Q: The target is a serine/threonine protein kinase, possibly just one domain of it, with this sequence: MTKLTKNISRHEVECKCNGSFGVCHAKGIDIEAALIVQDACDHFAEKRGLERSIVLINSASRCAGYNDAPVSEGGAGGSKNSYHKTAMAIDHRIQGVSIKDLYDYYNKKYPNRLGLGYYPPNEEKGTRGFVHLDSRSRRARW

The starting design is a 74-residue minibinder: YTAEEYLRRLKANFERRRRVRLRDLARAEDPAANPGMSPAARRRRIAELKRMIKEDKPTNRSLLELFFKIMREQ

Co-folded model of the target and the binder:
Amino acid sequence: MTKLTKNISRHEVECKCNGSFGVCHAKGIDIEAALIVQDACDHFAEKRGLERSIVLINSASRCAGYNDAPVSEGGAGGSKNSYHKTAMAIDHRIQGVSIKDLYDYYNKKYPNRLGLGYYPPNEEKGTRGFVHLDSRSRRARW
Amino acid sequence: YTAEEYLRRLKANFERRRRVRLRDLARAEDPAANPGMSPAARRRRIAELKRMIKEDKPTNRSLLELFFKIMREQ
């Protein structure tokens, strides 16, 4: 198992297409994005008195086919200009840390950079929520 | 990545951010490029961009410390 950081392995950031959209080259991730997420893992482990956090990555690098295809066709249903397609984005949560606390950590620490998306849990849909983080050149929040 | 490649990537990301922000600032300083923006809104955007450019760094201490920690663990 190849580690990028303490809590992030290479396979966790690879595209989830499983070849459904042809040969997939979306295998890596921007190391700065990975380090920023690892920093959050370390912060919350220390804050919670744990030896390590458990980061759960929903999606990171995406090939164009997977990103652009609608969810009904097995795709991600993402934006055509998504930073997942340039291997700069990581959708994730940290076990035992609220989505709000995770988002607030990044937003406070990087007030002038990153794309950050807040996706709270949705009990009606049964989703656990996540933060979208990307290392884009401009600041973006949503 | 090697230590050199990692530092090069952080620096490249910084340089890209700086280029984008300088371009945005030049556009904001041109009233003709912003016909629907009030002068007050344009002045606020200019000030914000100047602050962002001044405050941004090629690396920061916490990421650099995390980088060295990763290198030790390899």

What is the site like?

A: On the target, helical residues offer a hydrophobic patch, I31, L35 and I36, beside acidic E32 and D39. Loops add T5, Y110, N112, R113 and the stretch from S135 to R138. The structures and binding effects here, however plausible, are computed rather than measured.

Q: Relative to the start, does V20→T in the binder's first helix give a tighter or a looser binder?

A: Looser, by prediction, so the start remains the current lead. Threonine trades one of valine's methyl groups for a hydroxyl. Neither design has a reliable placement on the target, so contacts cannot explain the loss.

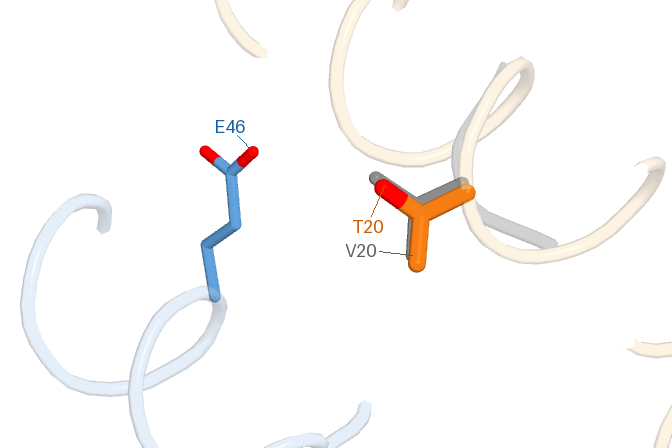
V20→T near target E46, with the old binder laid onto the new pose, the old side chain gray, the new one orange and the target blue. Each close-up shows one of several predicted models, with close polar atoms joined by dashes; the discussion ignores those that don't recur across predictions.

Q: Suppose we swap in V20→L. Is that an upgrade?

A: No, a predicted downgrade. Leucine is still hydrophobic, but longer and generally more comfortable in a helix. Even so, the binder's position stays uncertain.

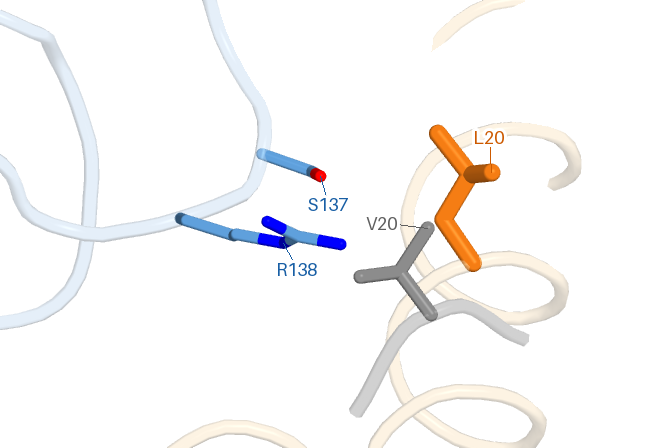
V20→L with target S137 and R138.

Q: How would you classify L63→D in the second helix: enhancing, neutral or detrimental?

A: Detrimental to computed affinity. Aspartate puts a charge in place of a hydrocarbon and is a poor helix former. Either might matter, though there are no trustworthy contacts to compare.

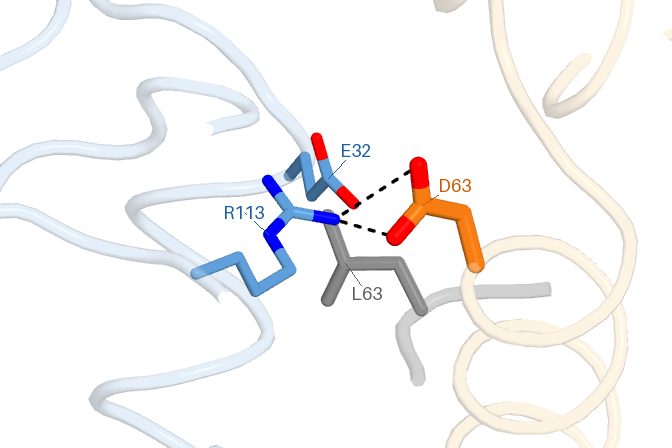
L63→D with target E32 and R113, the old binder overlaid on the new pose.

Q: What happens to binding with V20→Q?

A: It is expected to weaken. Glutamine's longer, polar side chain leaves the docking unresolved. Valine outperforms threonine, leucine and glutamine, so polarity alone is not the explanation.

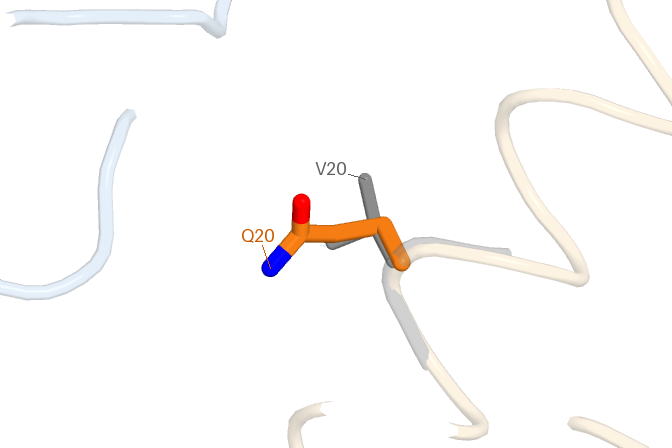
V20→Q in overlay, with no target residue close enough to draw.

Q: Is E55→R, in the second helix, tighter or looser than the current lead?

A: Looser, as modelled. The replacement turns a negative charge positive, but neither residue has a dependable target partner that would tell us why.

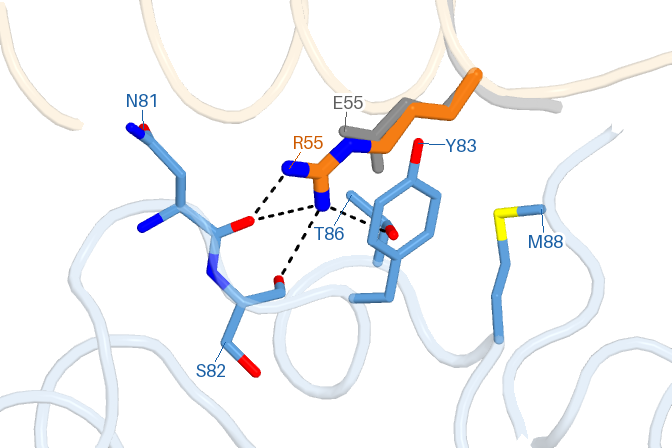
E55→R in overlay, with target N81, S82, Y83, T86 and M88.

Q: Would Y1→F, in the loop at the binder's N-terminus, be an upgrade?

A: No, the prediction is a downgrade. The ring stays and the hydroxyl goes, and the binder still has no clear seat on the target.

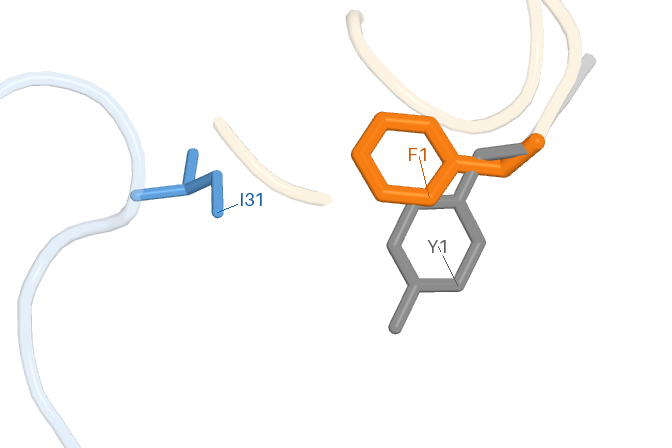
Y1→F in overlay, with target I31.

Q: And how does Y1→Q classify?

A: As detrimental to predicted binding. Glutamine can hydrogen-bond but has no ring. Keeping just one of those features of tyrosine seems insufficient, although the complex is too uncertain to show a cause.

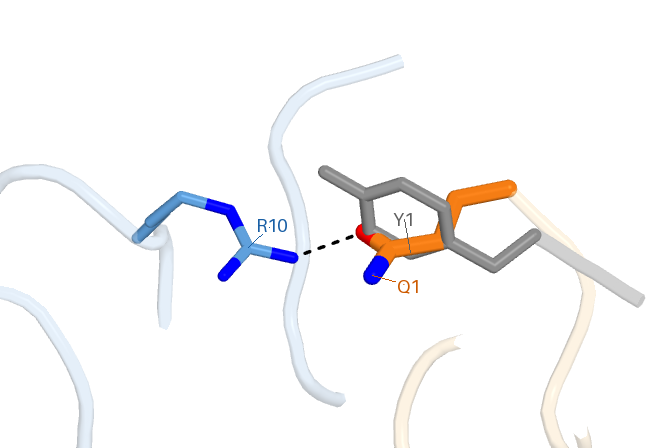
Y1→Q in overlay, with target R10.

Q: What if we go with R21→K in the first helix?

A: Modelled binding gets weaker. Lysine keeps the positive charge but lacks arginine's broad hydrogen-bonding group. No credible contact is available for either.

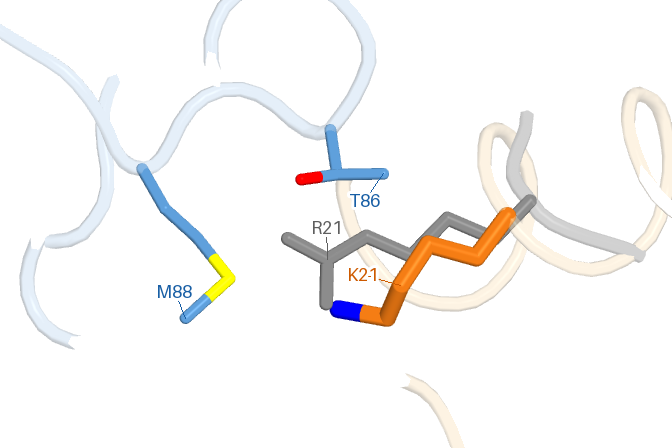
R21→K in overlay, with target T86 and M88.

Q: Does N13→V, also in the first helix, tighten or loosen binding?

A: It loosens it, by prediction. A polar amide becomes a branched hydrocarbon, giving up side-chain hydrogen bonding. With the binding geometry unsettled, that is only a possible reason.

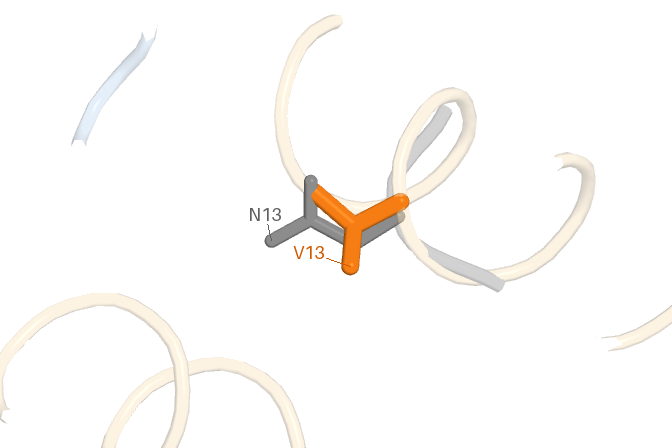
N13→V in overlay, with no target residue within drawing range.

Q: Suppose S62→A goes into the second helix. An upgrade?

A: No, a computed downgrade. Alanine usually favors helices more than serine does, yet the placement remains doubtful and the loss unexplained.

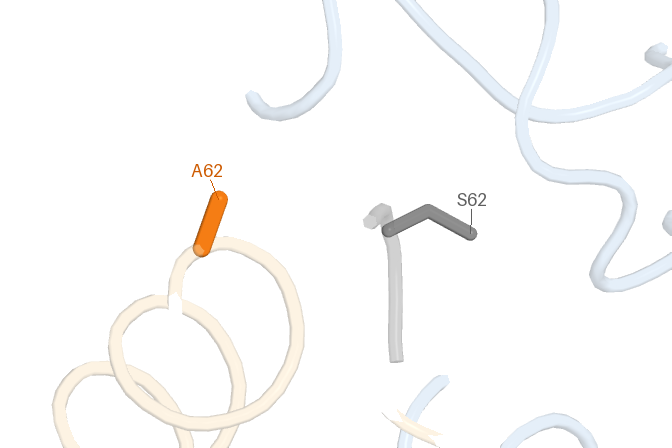
S62→A in overlay, with no target residue near enough to show.

Q: Is Y6→F, in the first helix, enhancing, neutral or detrimental?

A: Detrimental, in the prediction. Removing the hydroxyl makes the ring more hydrophobic, but yields no well-defined complex.

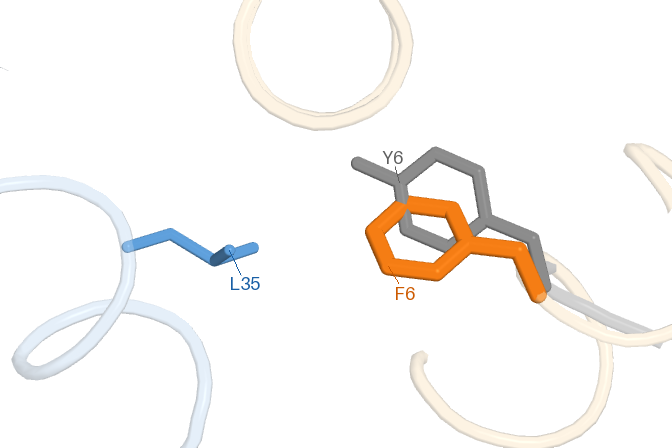
Y6→F in overlay, with target L35.

Q: What does R21→N do to binding?

A: It is predicted to weaken it. Asparagine is shorter and uncharged, and again no firm contacts emerge. Since lysine also falls short, charge alone probably does not explain the preference for arginine.

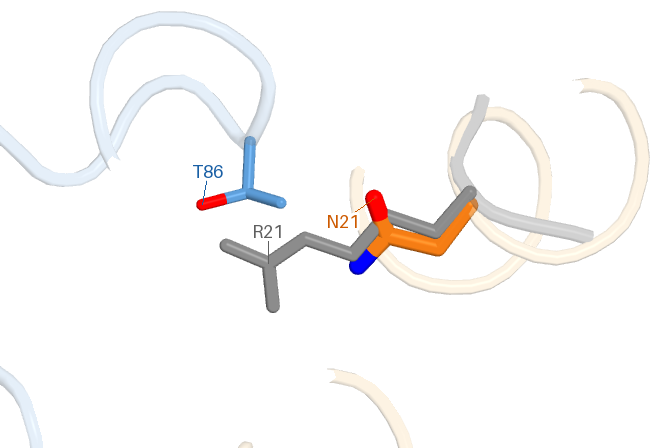
R21→N in overlay, with target T86.

Q: Against the current lead, is Y6→L tighter or looser?

A: Tighter, by prediction, and this design becomes the current lead. Where the tyrosine version has no reliable placement, binder L6 now rests against target I31 and L35. Given the phenylalanine result, shedding the hydroxyl is not enough. A smaller, nonaromatic side chain probably fits this hydrophobic patch better.

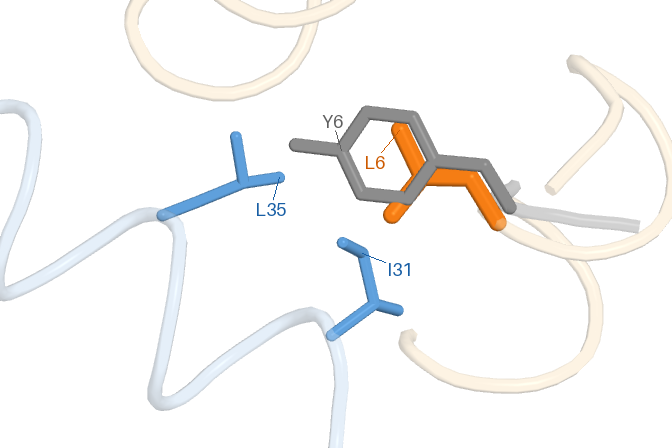
Y6→L with target I31 and L35.

Q: Keeping L6, would I70→T in the second helix be an upgrade?

A: No, a modelled downgrade, so I70 stays. In the current lead it lies against target T5, whereas with threonine the whole binder's placement becomes uncertain. The smaller, more polar side chain may give up packing that holds this end of the helix in place.

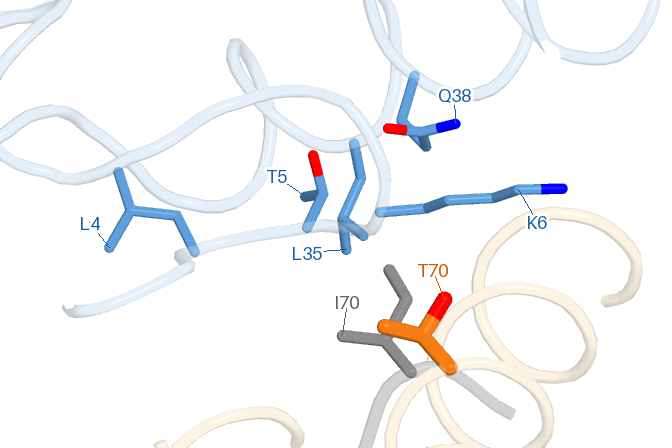
I70→T with target L4, T5, K6, L35 and Q38.

Q: How would you classify P58→K, in the same helix?

A: Strongly enhancing for predicted affinity, and it joins L6 in the current lead. Neither proline nor lysine keeps a consistent contact with the target; the changes lie elsewhere. Binder L10 now nestles against target I31 and L35, and binder R17 hydrogen-bonds to the backbone of target S135. Meanwhile binder Y1 and R9 leave target I31, and binder L6 leaves target L35.

Proline lacks the backbone hydrogen that a regular helix needs. Removing it plausibly lets the second helix relax and the binder reseat itself, though lysine's own contribution cannot be separated from that.

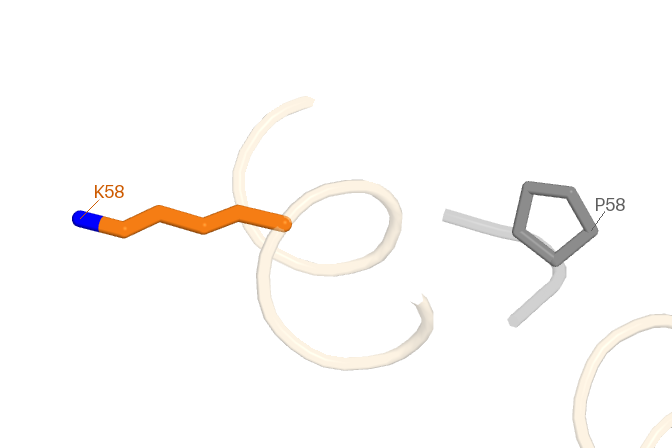
P58→K in overlay, with no target residue close enough to draw.

Q: What happens if we add E55→T?

A: Very little; predicted binding is roughly unchanged, and the current lead keeps E55. Glutamate and threonine both only graze target N112, which suggests that neither contributes much directly.

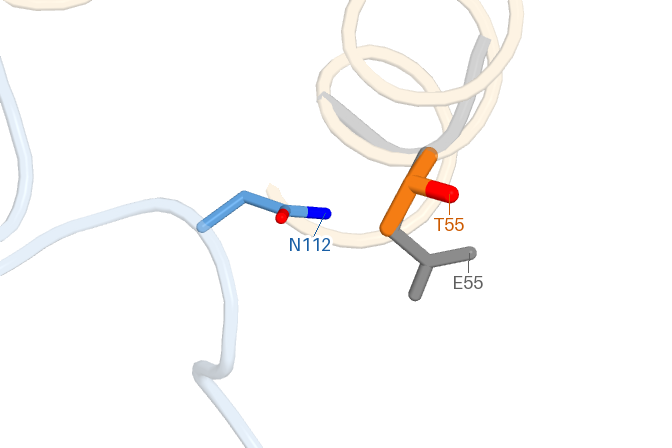
E55→T with target N112.

Q: Which design is best overall?

A: Y6→L/P58→K, which is predicted to bind far better than the start and has a confidently modelled interface. Its sequence is: YTAEELLRRLKANFERRRRVRLRDLARAEDPAANPGMSPAARRRRIAELKRMIKEDKKTNRSLLELFFKIMREQ

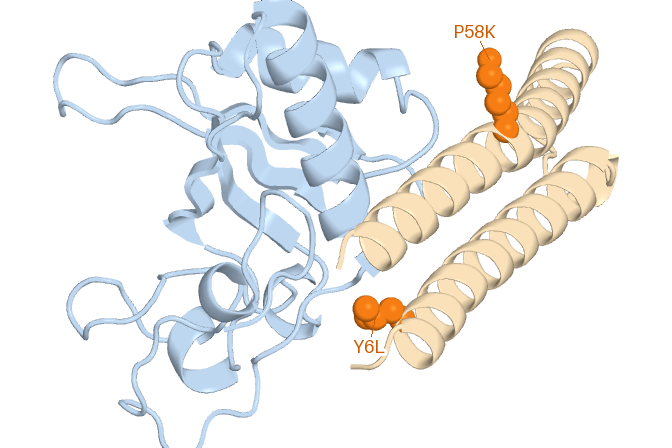
The whole final complex, with the target pale blue, the binder pale orange and the side chains of Y6→L/P58→K as orange spheres.

Q: So what does this target want from a binder?

A: The predictions favor hydrophobic side chains from both helices over the target's helical patch. Binder L6 meets target I31, while binder L10 and F67 cover I31 and L35. Binder L63 sits against target E32 and I36, L66 against L35 and D39, and I70 against T5 and Q38.

Around that core, they favor polar partners. Binder R17 forms a salt bridge with target E32 and hydrogen-bonds to the backbone from S135 to S137. Acidic binder residues answer the target's arginines, D24 pairing with R138 and D56 with R113. Further hydrogen bonds run from binder to target: N13 to D30 and E32, N60 to R113, R21 to the N112 backbone, and Q74 to the backbone of K3 and L4. Binder V20 leans on target S137 and R138, M52 on N112, and T59 on Y110 and R113. The charge match is imperfect, with binder R17 near target R113 and binder R23 near target R138. Most of these roles rest on the modelled structure alone.

The predictions favor leucine over an aromatic ring at binder position 6, lysine over proline at 58, and isoleucine over threonine at 70. They argue against aspartate at 63, valine at 13, arginine at 55 and the replacements tried at 1, 20, 21 and 62, although those comparisons come from designs whose placement on the target is uncertain.